Designing a minibinder for the RuvC nuclease, one substitution at a time

The most distinctive residue of this site is a glutamate, the one acidic side chain in a patch otherwise made of arginines, a lysine, small polar residues and greasy ones. The patch belongs to RuvC from Microbacterium, a nuclease that cuts Holliday junctions, the four-way DNA structures formed during recombination. The sequence used here may be one domain of the protein.

Target, RuvC: MTVVLGVDPSLTTSGCALVKFGGAADAWGPTWETWRGLGVKPDVESTATSFRRMRLMLTEILAFVPPRLDLSVVEGPSMGSKHAALADERAGLRWLLVSQLIARGPVVVVSPNTRQALSGVGPIPRGTTPRKRKQMVTEAVRAMLPDVRVPDDNVADAVAMAAAGGYALGLDLPYGAKQISAHSNVAWPVIER

Starting binder, 63 residues: MLSEEQQDEILQDFKQEILNSDASPELIAKFIKKIENLEASDDGEEAKDRVLKKLRYALDIFQ

Folding the sequences together gives this model.
């Protein structure tokens, strides 16, 4: 049985998706689990409270992650985000998460642009608001995997990444040419069976 | 008897206490025992199990 995790880490709301496929369960198709990590904001900002915030988010994400994974796919930073608010703390959270996941199996980091292309969303018009863009991506993921519980855009992003990692390991998906092209540009690890 | 909503509130209270304190294992263990000792409604049983998983994992993270 192949087990793939997708995560969109965030200090406020993280999206998480786990897909299991192959082995004796092939006749039933893949099994999906989705969840969210809900963050908290400190009353007083300090190095210590920022670190506790990150560690609490790790708990939210990792509590439901199995001890062994065939692949984890994690959303990385955009090239333009290094001056954004909390950019240092977001990078810290991501590397703390990666440090935990790499002990469980291979980890791939995927840019937000690549993750968006993997979602199957169509062309996004110039000037589209961030809110509308996220709605379009969420709708594309729901269309690709209609039996998966996708309550919001955070989970949609995680499902897109878990699906992409699954596809690299043989998961059957209705990918179109754009998704196949985006997928081919990711350096997927060589997985020993 | 705890509903799913009440269990979410307790988890948020726990996260605030951890955030504003030294995050001791004793504090985490107190919350685990509090949740374990509360009876859940039919709607809340799955949420109780998920909250307990989070709290037990927090012992590992906060050592």
């Amino acid at each position: 049985m192949t087990v793939v995790l997708g995560v969109d880490p965030s200090l406020t709301t993280s999206g998480c998706a786990l897909v299991k496929f192959g082995g004796a369960a092939d006749a039933w198709g893949p099994t999906w689990e989705t969840w969210r990590g809900l963050g908290v904001k400190p009353d007083v900002e300090s190095t210590a409270t920022s670190f506790r915030r990150m560690r609490l988010m790790l708990t939210e994400i990792l509590a439901f992650v199995p001890p062994r994974l065939d692949l984890s796919v994690v959303e990385g930073p955009s090239m333009g985000s290094k001056h954004a608010a909390l950019a240092d703390e977001r990078a810290g959270l991501r590397w703390l998460l990666v440090s935990q996941l790499i002990a469980r199996g291979p980890v791939v980091v995927v840019s937000p642009n690549t993750r968006q292309a993997l979602s199957g969303v169509g062309p996004i018009p110039r000037g589209t608001t961030p809110r509308k863009r996220k709605q379009m991506v969420t709708e594309a993921v729901r269309a690709m995997l209609p039996d998966v519980r996708v309550p919001d855009d955070n989970v949609a992003d995680a499902v897109a990444m878990a699906a992409a990692g699954g596809y690299a390991l043989g998961l059957d998906l209705p990918y179109g040419a754009k998704q196949i092209s985006a997928h081919s540009n990711v350096a997927w690890p060589v997985i020993e069976r | 008897m705890l509903s799913e909503e009440q269990q979410d509130e307790i988890l948020q209270d726990f996260k605030q206490e951890i955030l504003n304190s030294d995050a001791s294992p004793e504090l985490i263990a107190k919350f685990i025992k509090k949740i374990e000792n509360l009876e859940a409604s039919d709607d809340g049983e799955e949420a109780k199990d998920r909250v307990l998983k989070k709290l037990r994992y927090a012992l590992d993270i906060f050592q």

The glutamate is the target's E60. Around it on the target lie L56, T59, A63 and F64; the arginines R52, R53 and R55 carry positive charge, and V40 and P42 sit on a nearby loop. The starting binder meets this surface with two helices. From helix 1, K15 pairs with E60 and L19 settles among V40, P42 and L56. From helix 3, K54 also pairs with E60, R50 and K53 touch F64, Y57 covers T59, L62 and A63, and F62 lies near R55 and L56.

Structures and binding changes alike are a computer model's predictions; nothing here was measured. Each variant below is compared with the baseline, meaning the best design up to that point.

1. The first substitution is K54F, in the middle of binder helix 3. It is predicted to impair binding severely, so the starting design remains the baseline. There, K54 lies against the target's E60 and F64 and forms a salt bridge with E60. For the variant, the model settles on no reliable placement, so no new contacts can be read. A likely reason is charge: phenylalanine could still meet F64, but it cannot pair with the acid beside it.

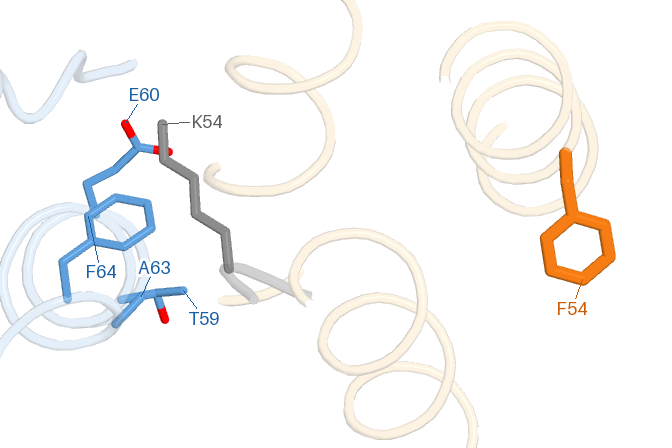
K54F laid onto the earlier design's pose, with target residues T59, E60, A63 and F64; the old side chain is gray, the new one orange and the target blue. These views use one predicted model apiece and draw its polar contacts as dashes; some don't hold up in repeat predictions, and the text doesn't count them.

2. Next comes I18T, on the target-facing side of binder helix 1. This substitution is predicted to be very helpful, and T18 joins the baseline. Isoleucine touches the target's L56, and the smaller, more polar threonine still does. Nearby, the binder's F14 now reaches L56, D22 rests against R52, and the backbone hydrogen bond to R52 passes from S21 to N20. The gain may come from these neighbours resettling around a smaller side chain, though the contacts alone don't account for its size.

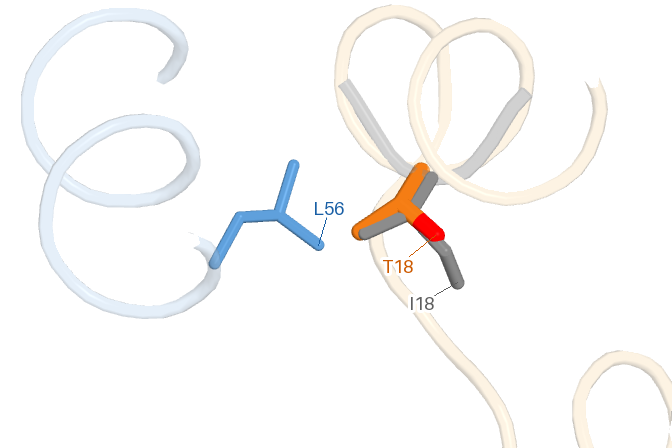
I18T on binder helix 1, with target residue L56.

3. Two substitutions arrive together: N20Y near the end of helix 1 and F62M near the end of helix 3. The pair is predicted to be very harmful, and the baseline stands. Before the change, N20 gives a backbone hydrogen bond to the target's R52, while F62 touches R55 and L56 and bonds to R55 through its backbone. The model finds no dependable pose for the variant. Tyrosine is much bulkier than asparagine and methionine lacks an aromatic ring, so either could be at fault; this variant cannot say which.

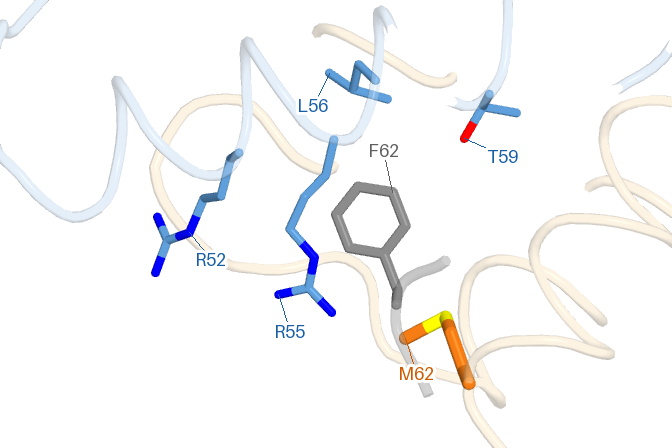
F62M laid onto the earlier design's pose, with target residues R52, R55, L56 and T59.

4. At position 57, in helix 3, the variant is Y57T. It is predicted to improve binding, by a plain margin, and T57 enters the baseline. Tyrosine covers the target's T59, L62 and A63 and hydrogen-bonds to R104. Threonine gives up that bond but still touches the other three. The binder's K54 gains contact with A63, while F14 loses L56. One inference is that the smaller side chain leaves K54 more room, and that the bond to R104 was worth little.

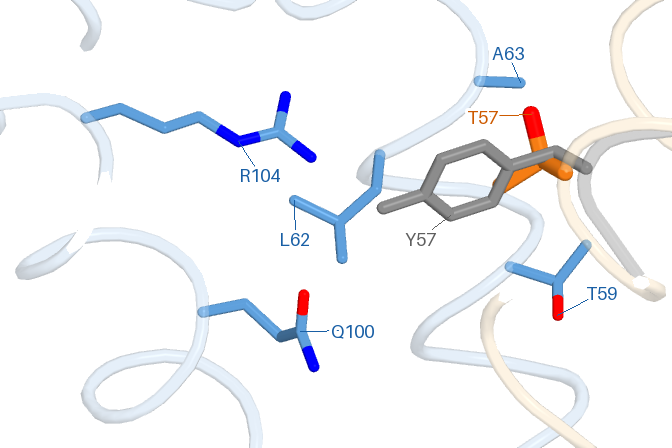
Y57T on binder helix 3, with target residues T59, L62, A63, Q100 and R104.

5. K15E reverses a charge on helix 1. The substitution is predicted to impair binding plainly, and K15 stays. Lysine does several jobs here: it hydrogen-bonds to the backbone of the target's L38, touches V40 and L56, and forms a salt bridge with E60. Glutamate keeps only the contacts with V40 and L56, and its negative charge now lies close to that of E60. Repulsion between the two acids is the probable cause. D22 of the binder also loses its contact with R52.

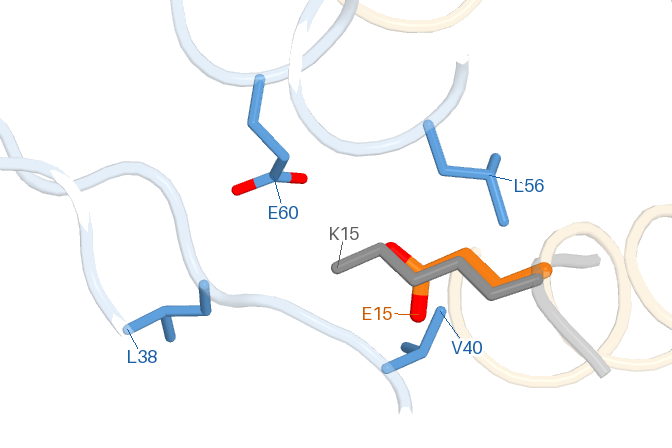
K15E on binder helix 1, with target residues L38, V40, L56 and E60.

6. The same lysine changes again in K15Q/F62I, this time along with the phenylalanine near the end of helix 3. Together the substitutions are predicted to be very harmful, so neither is kept. Q15 still touches the target's V40 and L56 and hydrogen-bonds to E60, but it is uncharged and no longer reaches the backbone of L38. I62 has only a marginal contact with R55 and none with L56. I61 loses its backbone bond to R55 and touches T59 instead, while D22 trades its contact with R52 for a salt bridge. The loss of both a charge and an aromatic ring fits the result, but their shares cannot be separated.

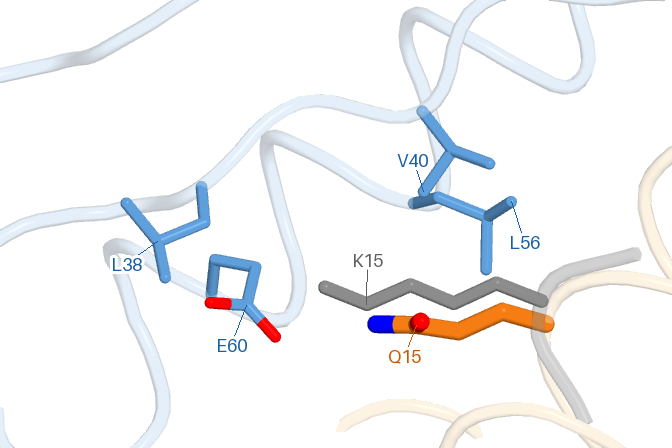
K15Q on binder helix 1, with target residues L38, V40, L56 and E60.

7. N20E/E45K places an acid near the end of helix 1 and a lysine near the start of helix 3. This variant is predicted to improve binding plainly, and both substitutions carry forward. Position 20 keeps its backbone hydrogen bond to the target's R52, and position 45 has no steady contact with the target before or after. Since the listed contacts hardly change, they do not explain the gain. A negative charge near arginines could help, but E45K was changed at the same time and may deserve some or all of the credit.

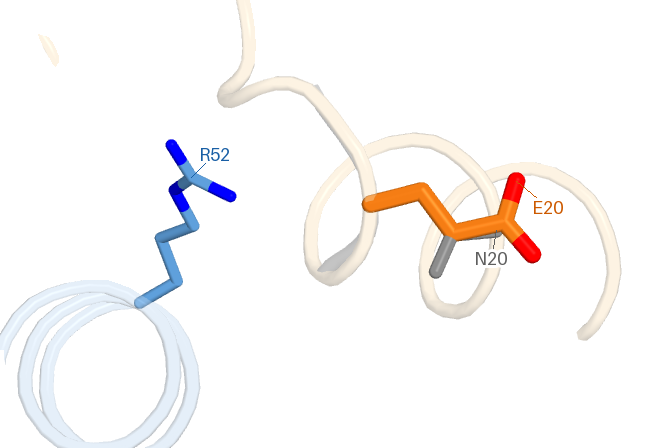
N20E on binder helix 1, with target residue R52.

8. K54F returns, now on a baseline that carries T18, E20, K45 and T57. It is again predicted to impair binding severely, and K54 is kept. In this setting the lysine touches the target's E60, A63 and F64 and holds its salt bridge with E60. This time the model does place the phenylalanine, against T59 and E60, but the salt bridge is gone and so is contact with F64. The binder's K15 also loses its hydrogen bond to the backbone of L38. Both tests suggest that the positive charge matters more here than an aromatic surface.

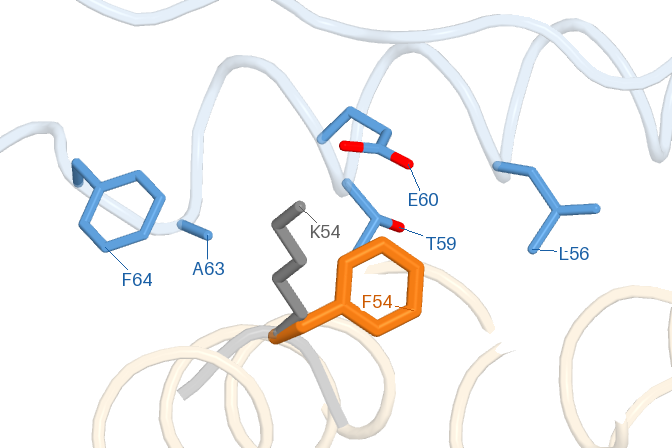
K54F on binder helix 3, with target residues L56, T59, E60, A63 and F64.

9. R50K is a mild swap, one positive side chain for another, on helix 3. It is predicted to be harmless, with essentially no change, and R50 stays in the baseline. Arginine lies against the target's F64, and lysine does the same. Either long, positively charged side chain seems able to cover that ring.

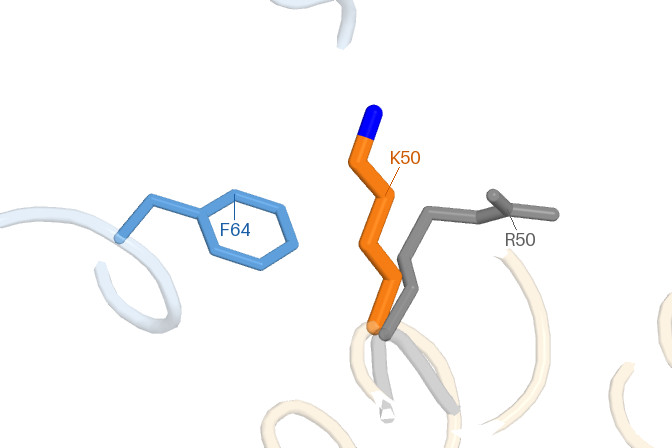
R50K on binder helix 3, with target residue F64.

10. I61V trims a single carbon from a side chain near the end of helix 3. This too is predicted to be harmless, and the baseline keeps isoleucine. Both residues touch the target's R55 and L58 and keep the backbone hydrogen bond to R55; the binder's K53 also picks up contact with A63. Valine is apparently still large and greasy enough for this spot.

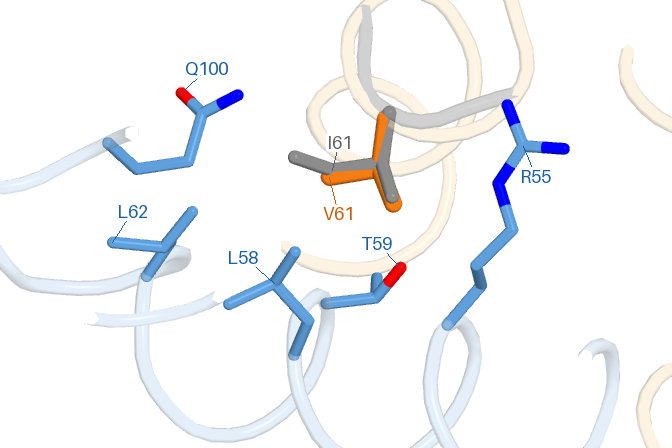
I61V on binder helix 3, with target residues R55, L58, T59, L62 and Q100.

11. L19A/I61V pairs that same trim with a much larger cut on helix 1. The variant is predicted to be very harmful and is set aside. L19 nestles among the target's V40, P42, R52, R53 and L56, and A19 loses all of those side-chain contacts, keeping only its backbone bond to R52. K15 also loses touch with L56 and E60, and E20 ends up near D43, another acid. I61V was harmless alone, so the loss of greasy surface at position 19 is the likelier cause.

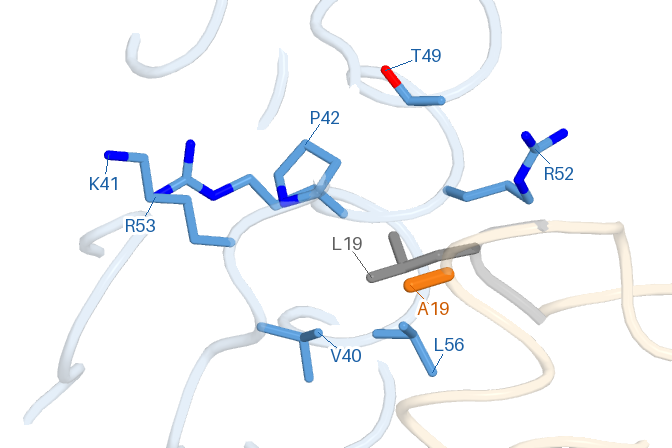
L19A on binder helix 1, with target residues V40, K41, P42, T49, R52, R53 and L56.

12. In L19A/P25L, the alanine is joined by a leucine at the start of helix 2. The pair is predicted to impair binding, plainly but less drastically than the previous variant. A19 retains contact with the target's P42 but not with V40, R53 or L56. F14 now reaches L56 and Q16 reaches V40, while E20 loses its backbone bond to R52. Position 25 touches nothing on the target in either form. Those new contacts may recover part of what the leucine supplied, but not all of it.

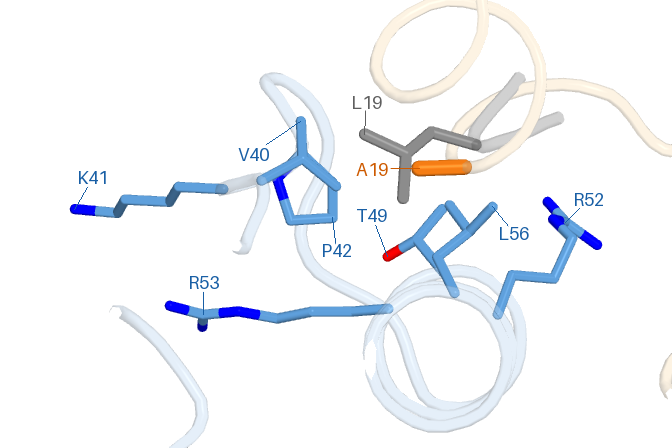
L19A on binder helix 1, with target residues V40, K41, P42, T49, R52, R53 and L56.

13. L11K/I61V puts a charge into helix 1, upstream of K15. The combination is predicted to be very harmful, and the baseline is unchanged. L11 has only a slight contact with the target's E60, and the model gives the variant no trustworthy pose. Because I61V is harmless by itself, suspicion falls on L11K. The interface does not show why; a lysine might disturb greasy packing within the binder, but that is a guess.

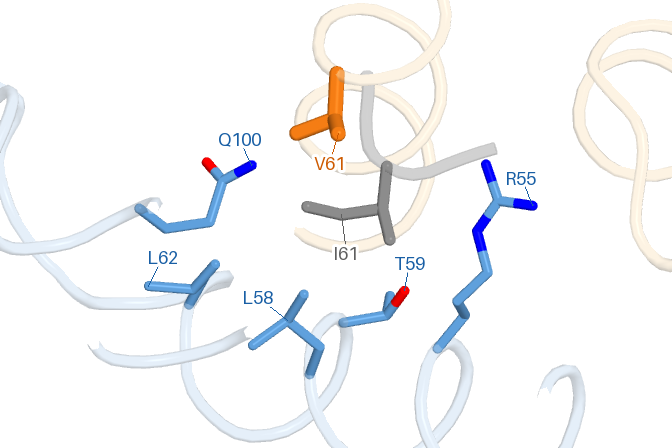
I61V laid onto the earlier design's pose, with target residues R55, L58, T59, L62 and Q100.

14. L19A now stands alone. It is predicted to impair binding severely, which isolates the importance of this leucine. Contacts with the target's V40, P42, R53 and L56 vanish, and only the backbone bond to R52 remains at position 19. K15 and D22 lose contacts as well, and E20 again sits near D43. The simplest inference is that alanine is too small to fill the space. P25L may have softened the loss in variant 12, though it was never tested alone.

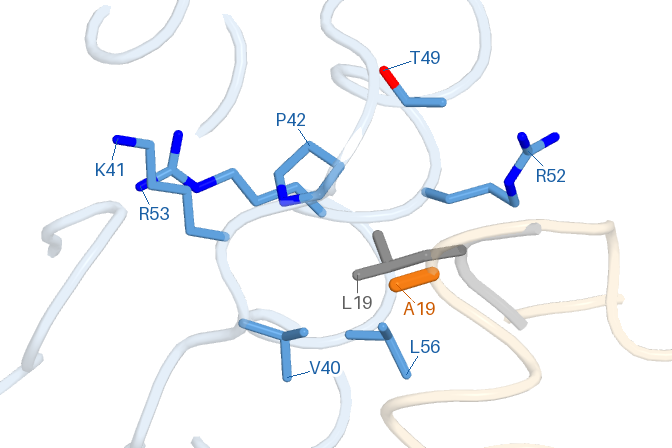
L19A on binder helix 1, with target residues V40, K41, P42, T49, R52, R53 and L56.

15. L19A/F62L shortens one greasy contact and removes the ring from another. It is predicted to be very harmful, and the baseline holds. The model reaches no reliable pose, so the fate of the contacts from F62 to the target's R55 and L56 is unknown. L19A is enough to explain the damage by itself, which leaves F62L unjudged.

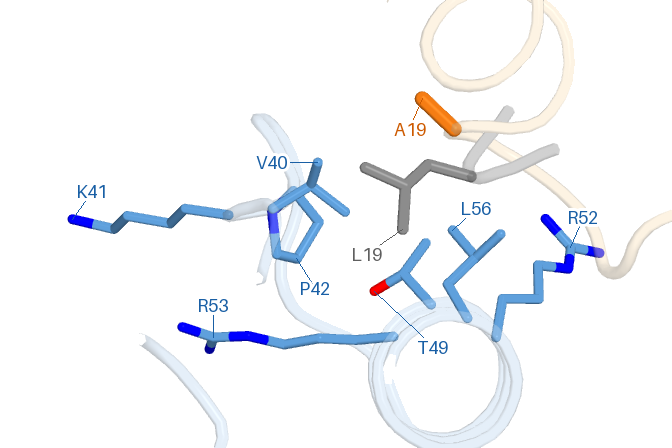
L19A laid onto the earlier design's pose, with target residues V40, K41, P42, T49, R52, R53 and L56.

16. A47T adds a small polar group on helix 3, away from the interface. It is predicted to be neutral, and A47 stays. Neither side chain has a steady contact with the target, which fits the lack of any effect.

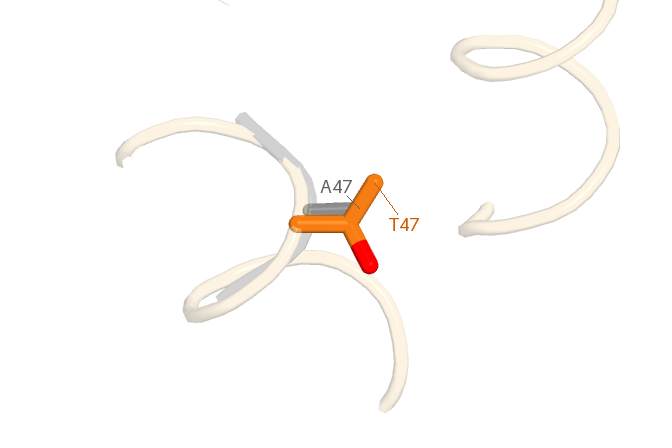
A47T on binder helix 3, with no target residue close enough to be drawn.

The overall best is therefore the baseline set by variant 7. It differs from the start by I18T, N20E, E45K and Y57T, and is predicted to bind far better.

Final binder: MLSEEQQDEILQDFKQETLESDASPELIAKFIKKIENLEASDDGKEAKDRVLKKLRTALDIFQ

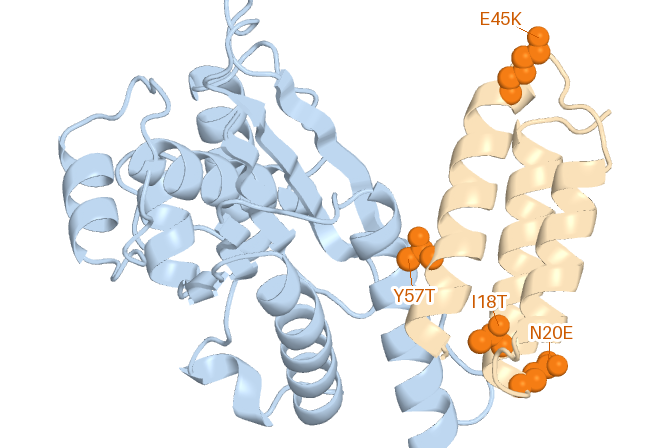
The whole final complex, with the target in pale blue, the binder in pale orange and the side chains that differ from the start as orange spheres.

What this target wants from a binder, as far as the predictions favor anything, is positive charge around E60 and a well-filled greasy contact beside it. Positions 15 and 54 both call for lysine. An acid at 15 is unfavorable, glutamine there failed only in company with F62I, and phenylalanine at 54 fails on two different baselines. Position 19 needs a greasy side chain larger than alanine, to reach V40, P42 and L56.

Other positions are more forgiving. Arginine or lysine at 50 covers F64 equally well, and isoleucine or valine serves at 61. Threonine is favored over isoleucine at 18 and over tyrosine at 57, so a bigger side chain is not always a better one. Phenylalanine at 62 is worth keeping, but cautiously: methionine, isoleucine and leucine were each tried there only alongside another substitution. Glutamate at 20 and lysine at 45 are favored as a pair, with their separate effects unknown.

The changes to avoid are those that put a negative charge beside E60, take the lysine away from position 54, or hollow out the contact at position 19. A lysine at position 11 also looks risky, though it was tested only together with I61V.